# Shaping a minibinder against ribosome-recycling factor

The target is ribosome-recycling factor from Candidatus Komeilibacteria, or possibly one domain of it: MIDIQRYTSKFNDSIAHLKHEISSLRTGRATPSLIESIPVEVYDSKMQLQQLATITSSDARTLVIQPWDKSTIHEIEKALSQSDLNASPVVDGALIRLPLPPLTEENRRALVKHLHASAEQCRVSLRQHREKVRGELDAAMDKKEISEDQKFKLYKQIDELVTQYTKTIKDISEQKESEIMSM

The starting design is a helical minibinder of 73 residues: QNEMEEFFRKGGTIREARRRIRALLKELLRKSKGNPRARKIVKKLKKLFRKHDAPFFLSGLYAVLKKIEKKLQ

Co-folded model of the target and the binder:
């Protein structure tokens, strides 16, 4: 029995791969996700920053870190200073402010090029999945497991799925590119 | 990775999370009697627990308490 839901799962896997590839691309916008997973040595343990503090954006280029426990401020500052963000945290009472440097034009172009390549790879993956499904439908009709009319309907359904997922790729790519180009 | 993070993802409530953390705090205060450094940390975390109940805080607190529990074995 041909299960359209199985093919949706493979399309979803392709989208998840795209989202994973672009999730680490640095934008010009200061978002908490940039620092949430930074390891901090506290309480004789290693913990993620987001487990120790509230992280917010004060403006497009500055993050504010408010620790739950003020005694951890120096350990958090140390972890931020040792990170790859090329940013200098500033302790302001019970808060830490983290201004982020702007992206250079060269950095922006490289990020956009990588983004477009990743999106194209995802589109190729969708088309490969479609062709595999079409081959299975052809075989099923040859074995008389489905009629020609049923095959045609399923072809149409698969084409509609590829169209929907191609739009999703476009939306993801355009949103990320806008984030990269924005200050 | 963190049992408490998964608990919240599955729709767990703050009330149930706090109950679990309260029980763990009580056990660690008992087990840390012979370890002044661990006992000081647990007492500080108990005070923080009374002041905050955001899911990220509770998840982090639980993770720290579980690491202390392992060290006290």
């Amino acid at each position: 029995m041909i299960d359209i839901q199985r093919y949706t799962s493979k399309f979803n896997d392709s989208i998840a791969h795209l989202k994973h590839e672009i999730s680490s691309l640095r934008t010009g916008r200061a978002t908490p996700s940039l620092i949430e997973s930074i390891p901090v040595e506290v309480y004789d343990s290693k913990m993620q920053l987001q487990q120790l503090a509230t992280i917010t954006s004060s403006d497009a280029r500055t993050l504010v870190i408010q620790p739950w426990d003020k005694s951890t401020i120096h350990e958090i500052e140390k972890a931020l200073s040792q990170s790859d963000l090329n940013a200098s945290p500033v302790v302001d009472g019970a808060l830490i402010r983290l201004p982020l440097p702007p992206l250079t034009e060269e950095n922006r172009r490289a990020l956009v090029k990588h983004l477009h390549a990743s999106a194209e790879q995802c589109r190729v993956s969708l088309r490969q999945h479609r062709e595999k499904v079409r081959g299975e439908l052809d075989a099923a009709m040859d074995k008389k497991e489905i009629s020609e009319d049923q095959k045609f309907k399923l072809y149409k359904q698969i084409d509609e799925l590829v169209t929907q997922y191609t739009k999703t790729i476009k939306d993801i790519s355009e949103q990320k590119e806008s984030e990269i180009m924005s200050m | 990775q963190n049992e408490m993070e998964e608990f919240f993802r599955k729709g767990g409530t703050i009330r149930e999370a706090r109950r679990r953390i309260r029980a763990l705090l009580k056990e660690l205060l008992r087990k840390s009697k012979g370890n002044p450094r661990a006992r000081k940390i647990v007492k500080k975390l108990k005070k923080l627990f009374r002041k905050h109940d955001a899911p990220f805080f509770l998840s982090g607190l639980y993770a720290v308490l579980k690491k202390i529990e392992k060290k006290l074995q």

The site on the target includes two loop segments, Y43–D44 and W68–D69, each pairing an aromatic side chain with an acidic one. Around them lie S45 and M47 in strands, and Q50, Q51, K70 and S71 in helices. All structures and binding effects here come from computation, not experiment.

At the start, the binder's helix 3 forms salt bridges from R37 to target D44 and from K44 to target D69, while I41 and L45 rest against target Y43. Binder H52, in a loop, and F57, in helix 4, meet target W68. Each candidate edits the running best and is compared with it.

## Helices 3 and 4 at the target's loops

The predicted affinity of the L48F/A54Y/K71E variant decreases sharply. In the starting binder, L48 of helix 3 lies against target D69, loop residue A54 has no lasting contact, and K71 of helix 4 hydrogen-bonds to the backbone of target D44. The candidate cannot be placed reliably, so its contacts are unknown. Added bulk or a new negative charge near an aspartate could be responsible.

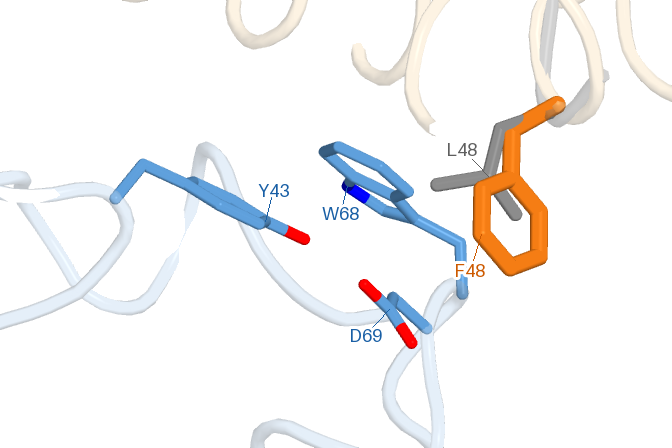
Binder edit L48F near target Y43, W68 and D69, with the old side chain gray, the new one orange and target residues blue. Here and below, any dashes link polar atoms that lie close in one sampled model; a bond that most other predictions lack is treated as absent in the text.

In the presence of I41F/F57I, modelled binding appears diminished. Binder I41 had touched target Y43 and D44, and binder F57 had leaned on target W68, but the candidate has no dependable bound structure. Both positions stay hydrophobic, which suggests that shape matters too.

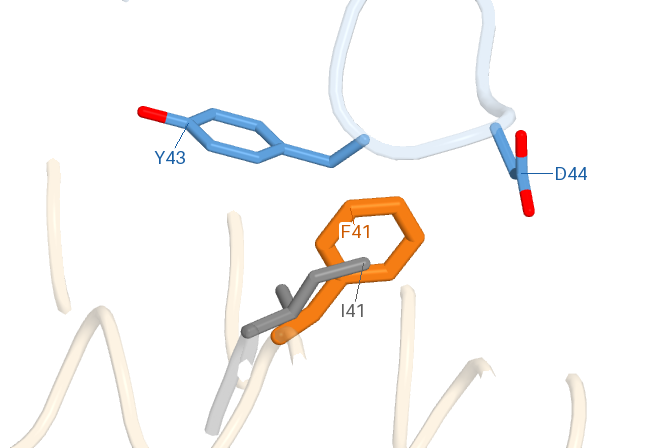
Binder edit I41F beside target Y43 and D44.

The L48M/V64W variant is predicted to lose much of its affinity. Binder L48 had met target D69, and V64, in helix 4, had fitted against target Y43 and M47. The new arrangement is uncertain. Tryptophan may be too large for a valine's space, though the methionine could also contribute.

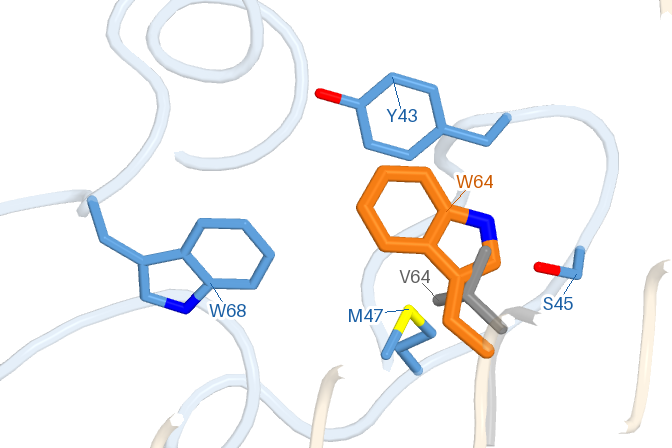
Binder edit V64W among target Y43, S45, M47 and W68.

The K44R/L45F/F56P variant's computed affinity increases, and it becomes the running best. Binder R44 keeps the salt bridge to target D69 and now also lies against that residue, while the lysine's hydrogen bond to target S71 disappears. Binder F45 takes over the leucine's contact with target Y43. Binder P56, like the phenylalanine before it, only grazes target Q50 and Q51.

Elsewhere, binder A54 gains a contact with target W68, while binder V64, K67 and K71 let go of target Y43, S45 and D44, respectively. Arginine's flat, charged tip suits a carboxylate, phenylalanine offers tyrosine a broad nonpolar face, and proline may steady the start of helix 4. All are plausible contributions, but none is tested alone.

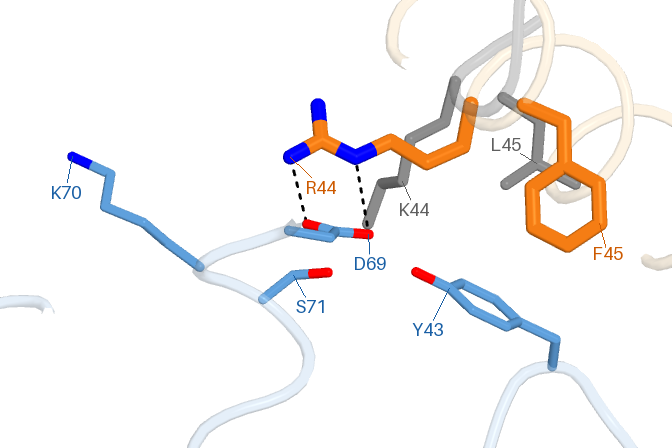
Binder edits K44R and L45F with target Y43, D69, K70 and S71.

## Along helix 4 and the loop before it

With K70R/K71R, predicted binding appears unaffected. Neither binder lysine holds a persistent contact in the running best. Afterwards, binder R70 remains free and R71 merely brushes target D44. Exchanges that preserve charge at this edge seem to matter little, and the lysines stay.

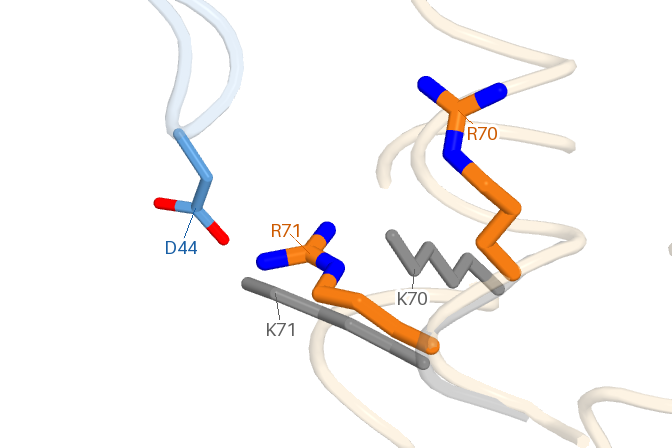
Binder edits K71R and K70R with target D44.

The F57Y/V64T variant is expected to lose affinity heavily. Binder F57 had covered target W68 and binder V64 had contacted target M47, but the candidate finds no convincing placement. Each edit brings a hydroxyl into a nonpolar contact, where giving up water may be costly unless a hydrogen-bond partner is available.

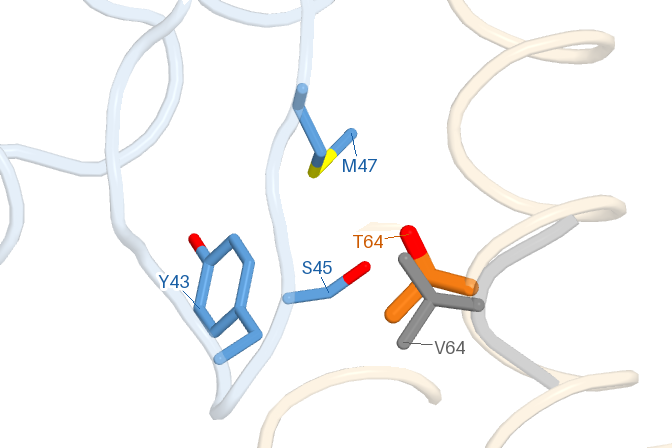
Binder edit V64T near target Y43, S45 and M47, with the variant overlaid on the earlier design's pose.

The modelled affinity of E5R/F57Y/L61A falls steeply. In the binder's helix 1, E5 had skimmed target Q51, and R5 skims Q48 and Q50 as well. Binder Y57 still meets target W68, while A61 gives up the leucine's faint contact with target M47. Binder H52 and K67 gain hydrogen bonds to the backbone of target W68 and K46, respectively, and binder V64 regains target Y43.

These contacts do not explain the loss. Tyrosine at binder position 57 is again a suspect, as is the smaller side chain at 61.

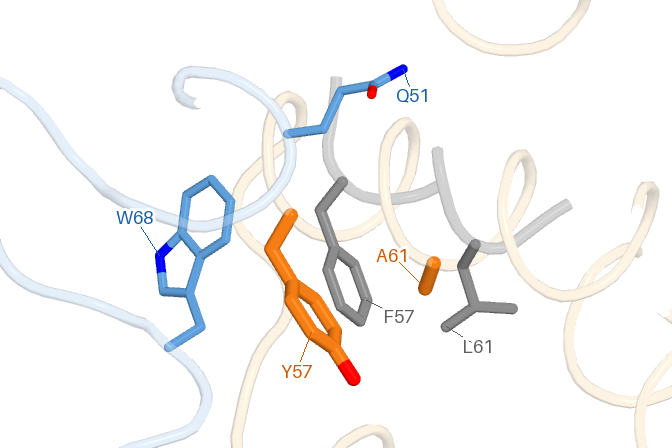
Binder edits F57Y and L61A with target Q51 and W68.

In the presence of A54G/F57M, computed binding appears greatly diminished. Binder A54 and F57 both touch target W68 in the running best, and no trustworthy complex emerges once they change. Glycine removes a methyl group and loosens the loop, while methionine replaces a rigid ring with a flexible chain. Together they may leave the tryptophan without a well-formed surface to rest on.

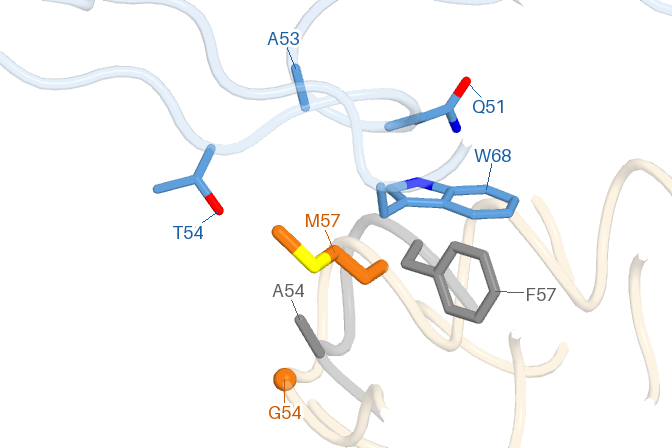
Binder edits F57M and A54G with target Q51, A53, T54 and W68.

## The binder surface facing target Y43 and D44

The F45Q/P56A/F57Y variant loses a great deal of predicted affinity, and the binder shifts on the target. Binder Q45 hardly reaches target Y43, where phenylalanine had made firm contact. Binder A56 stays at the fringe of target Q50 and Q51, and Y57 remains against target W68. A polar amide is probably a poor substitute for a ring beside tyrosine, but the lost proline and the recurring Y57 cloud the attribution.

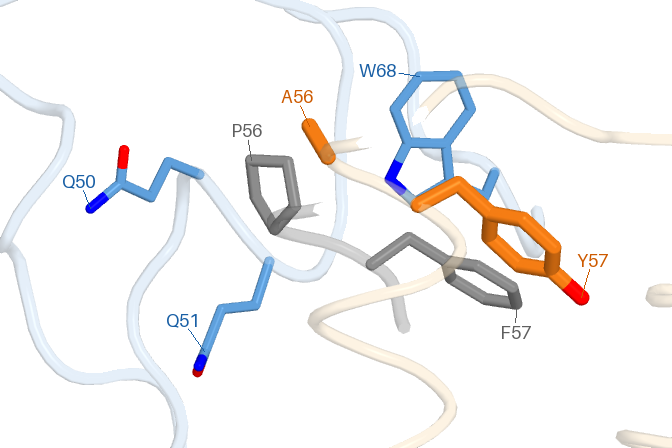
Binder edits F57Y and P56A with target Q50, Q51 and W68.

For R44I/F45Y/A54W, expected affinity decreases greatly. The original binder residues had engaged target D69, Y43 and W68, respectively, and the candidate's binding mode is unresolved. Isoleucine cannot form a salt bridge, tyrosine adds a polar group, and tryptophan needs far more room than alanine. Any of these could disturb the fit.

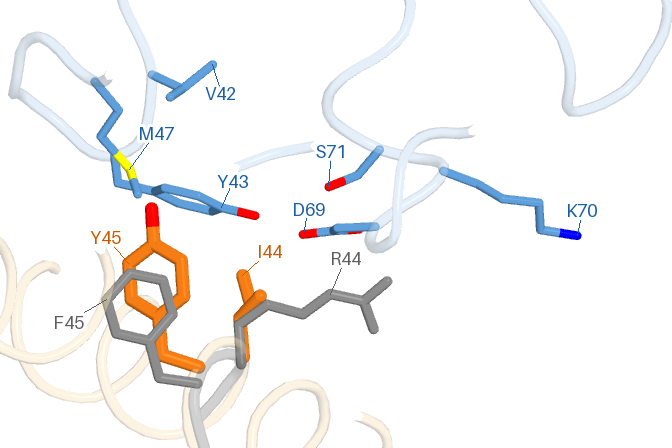
Binder edits F45Y and R44I near target V42, Y43, M47, D69, K70 and S71, with the variant superimposed on the earlier design's pose.

With R37H/I41Y/R44M, predicted binding appears much weaker. Binder H37 offers target D44 a hydrogen bond in place of a salt bridge. Binder Y41 retains target Y43 but loses D44, and binder M44 leaves target D69 for Y43. Binder L48 picks up target W68 as A54 loses it, and binder V64 returns to target Y43.

The salt bridges to both target aspartates are gone. It seems that extra nonpolar contact with the aromatic residues does not make up for leaving their acidic neighbours without a positive partner.

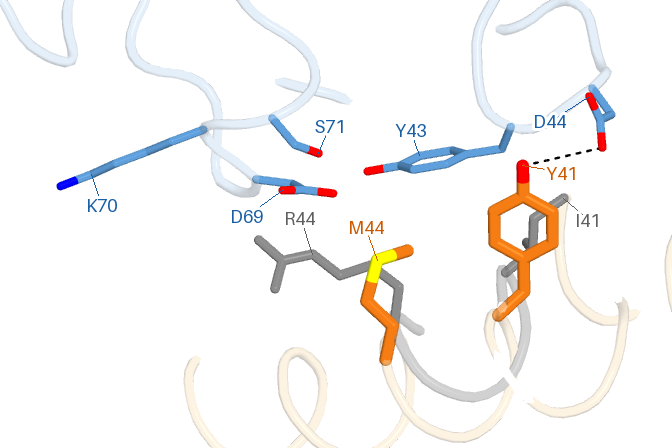
Binder edits R44M and I41Y with target Y43, D44, D69, K70 and S71.

The R37Y/F45H/F57M variant is predicted to lose affinity by a wide margin. The replaced binder residues had held target D44, Y43 and W68, respectively, and the candidate cannot be positioned with confidence. Tyrosine removes the charge facing the aspartate, and histidine is smaller and more polar than phenylalanine. Methionine at binder position 57 again accompanies a loss, although never alone.

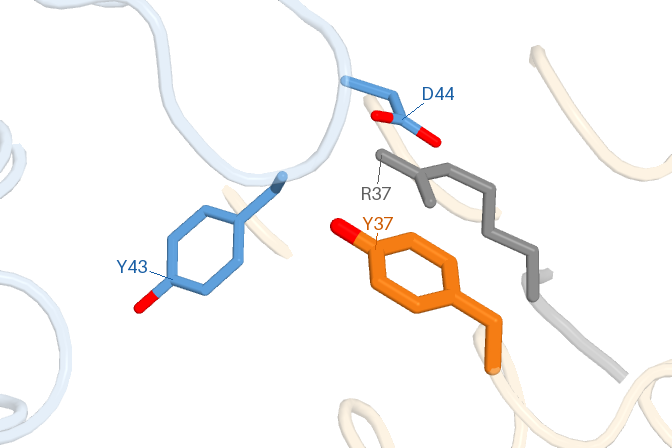
Binder edit R37Y beside target Y43 and D44.

## Helices 1, 2 and 4 and the rim of the site

The E5D/L61M variant's modelled affinity increases, making it the running best. The shorter binder D5 drops the glutamate's slight contact with target Q51. Binder M61, in helix 4, touches target M47 only lightly, as leucine did. The contacts offer no clear explanation. Unlike the earlier alanine, methionine preserves a sizeable nonpolar side chain at 61, which may help the binder's own packing.

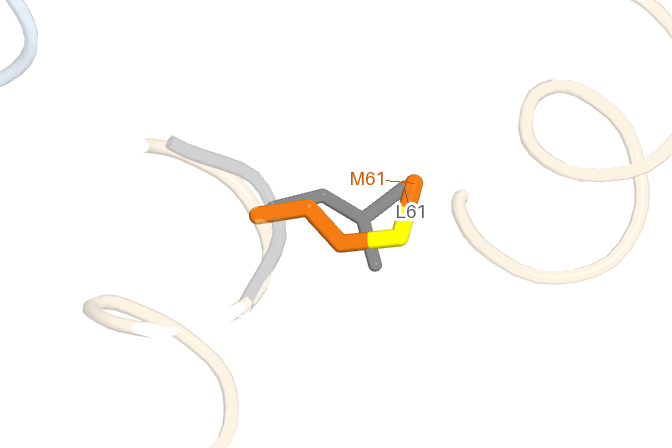
Binder edit L61M, with no target residue close enough to be drawn.

In the presence of I14V/F57L, computed binding appears enhanced, and both edits are carried forward. Binder position 14, in helix 2, has no regular contact with the target before or after. Binder L57 keeps the contact with target W68, so an aromatic ring is not required here.

Leucine lacks tyrosine's hydroxyl, is less flexible than methionine, and sits more comfortably in a helix than isoleucine, which branches next to the backbone. That could explain the pattern at this position, but V14 may share the credit.

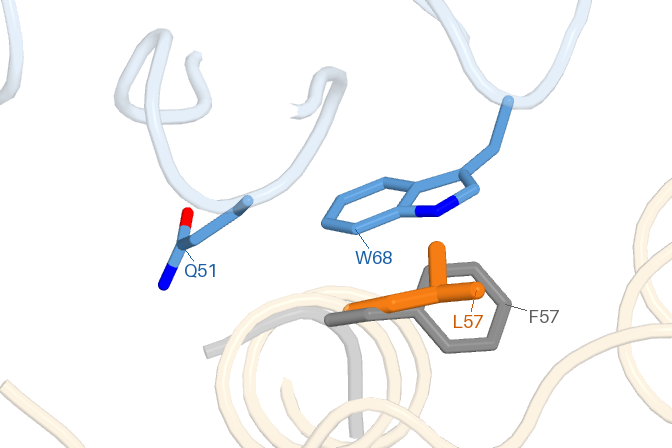
Binder edit F57L with target Q51 and W68.

The F45Y/P56T variant loses much of its expected affinity. Binder Y45 still rests on target Y43. Where proline made only glancing contact, binder T56 now lies against target Q50 and hydrogen-bonds to its backbone. Contacts alone do not account for the result. The hydroxyl at 45 or the loss of proline's rigidity may cost more than the new bond returns.

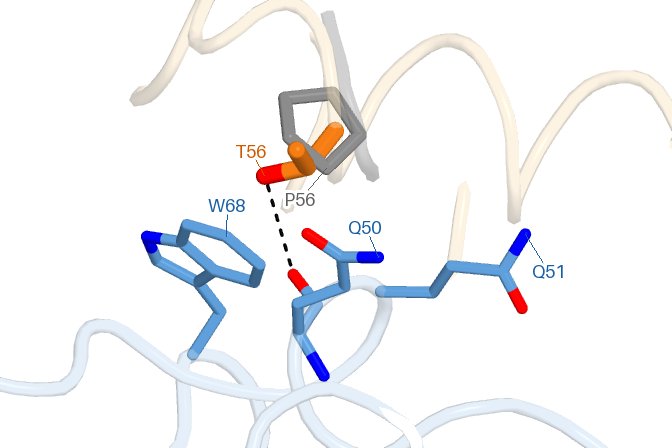
Binder edit P56T with target Q50, Q51 and W68.

The predicted affinity of S59D/G60N drops sharply. In the binder's helix 4, S59 had just reached target Q51, and G60 had lain close to target M47 and Q51. No reliable complex is obtained for the candidate. Larger polar side chains may crowd a place where small residues let the helix approach the target.

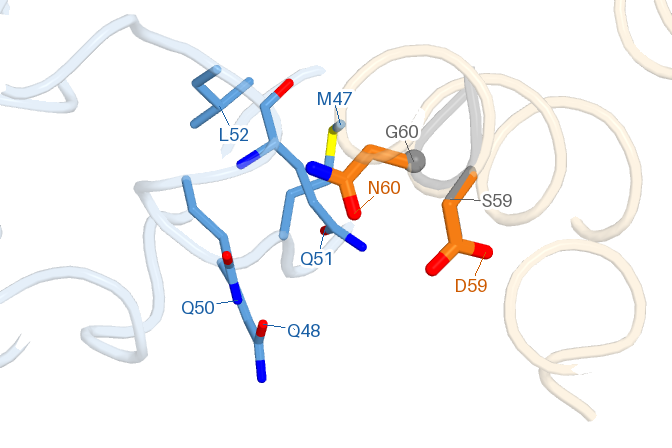
Binder edits G60N and S59D near target M47, Q48, Q50, Q51 and L52, with the variant laid over the earlier design's pose.

With R18K/N35H/D53N, modelled binding appears essentially unchanged, and the running best stands. Binder position 18 lies in helix 2, and 35 and 53 lie in loops. None engages the target consistently before or after, which probably explains the tolerance.

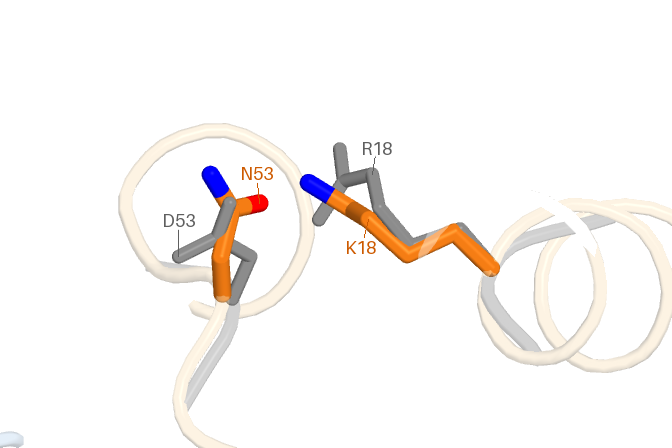
Binder edits R18K and D53N, with no target residue near enough to be shown.

## The complete interface

The best design overall carries E5D/I14V/K44R/L45F/F56P/F57L/L61M. It is predicted to bind far better than the starting design, with a confidently modelled interface.

Its sequence is: QNEMDEFFRKGGTVREARRRIRALLKELLRKSKGNPRARKIVKRFKKLFRKHDAPPLLSGMYAVLKKIEKKLQ

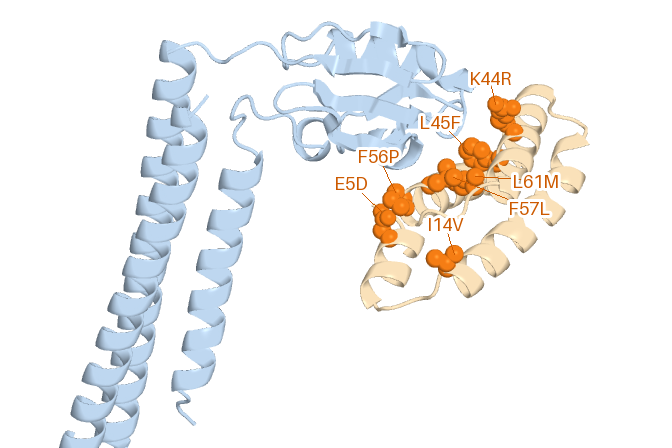
The whole final complex, with the target pale blue, the binder pale orange and side chains that differ from the start as orange spheres.

The predictions favor a binder that meets each of the target's aromatic–acidic pairs with a nonpolar surface and a positive charge. At target Y43 and D44, binder I41 and F45 supply the surface and R37 the salt bridge. At target W68 and D69, binder H52, A54 and L57 meet the tryptophan, while R44 supplies the salt bridge and L48 rests against the aspartate. A compact, nonpolar V64 on the binder covers target M47.

Around these contacts, the predictions favor proline at binder position 56, small residues at 59 and 60, and a sizeable nonpolar side chain at 61. They argue against removing the positive charges at 37 and 44, adding polar groups at 45, 57 or 64, and placing large aromatic residues at 41, 48, 54 or 64. Because every candidate combines edits, these preferences are inferences from groups of changes.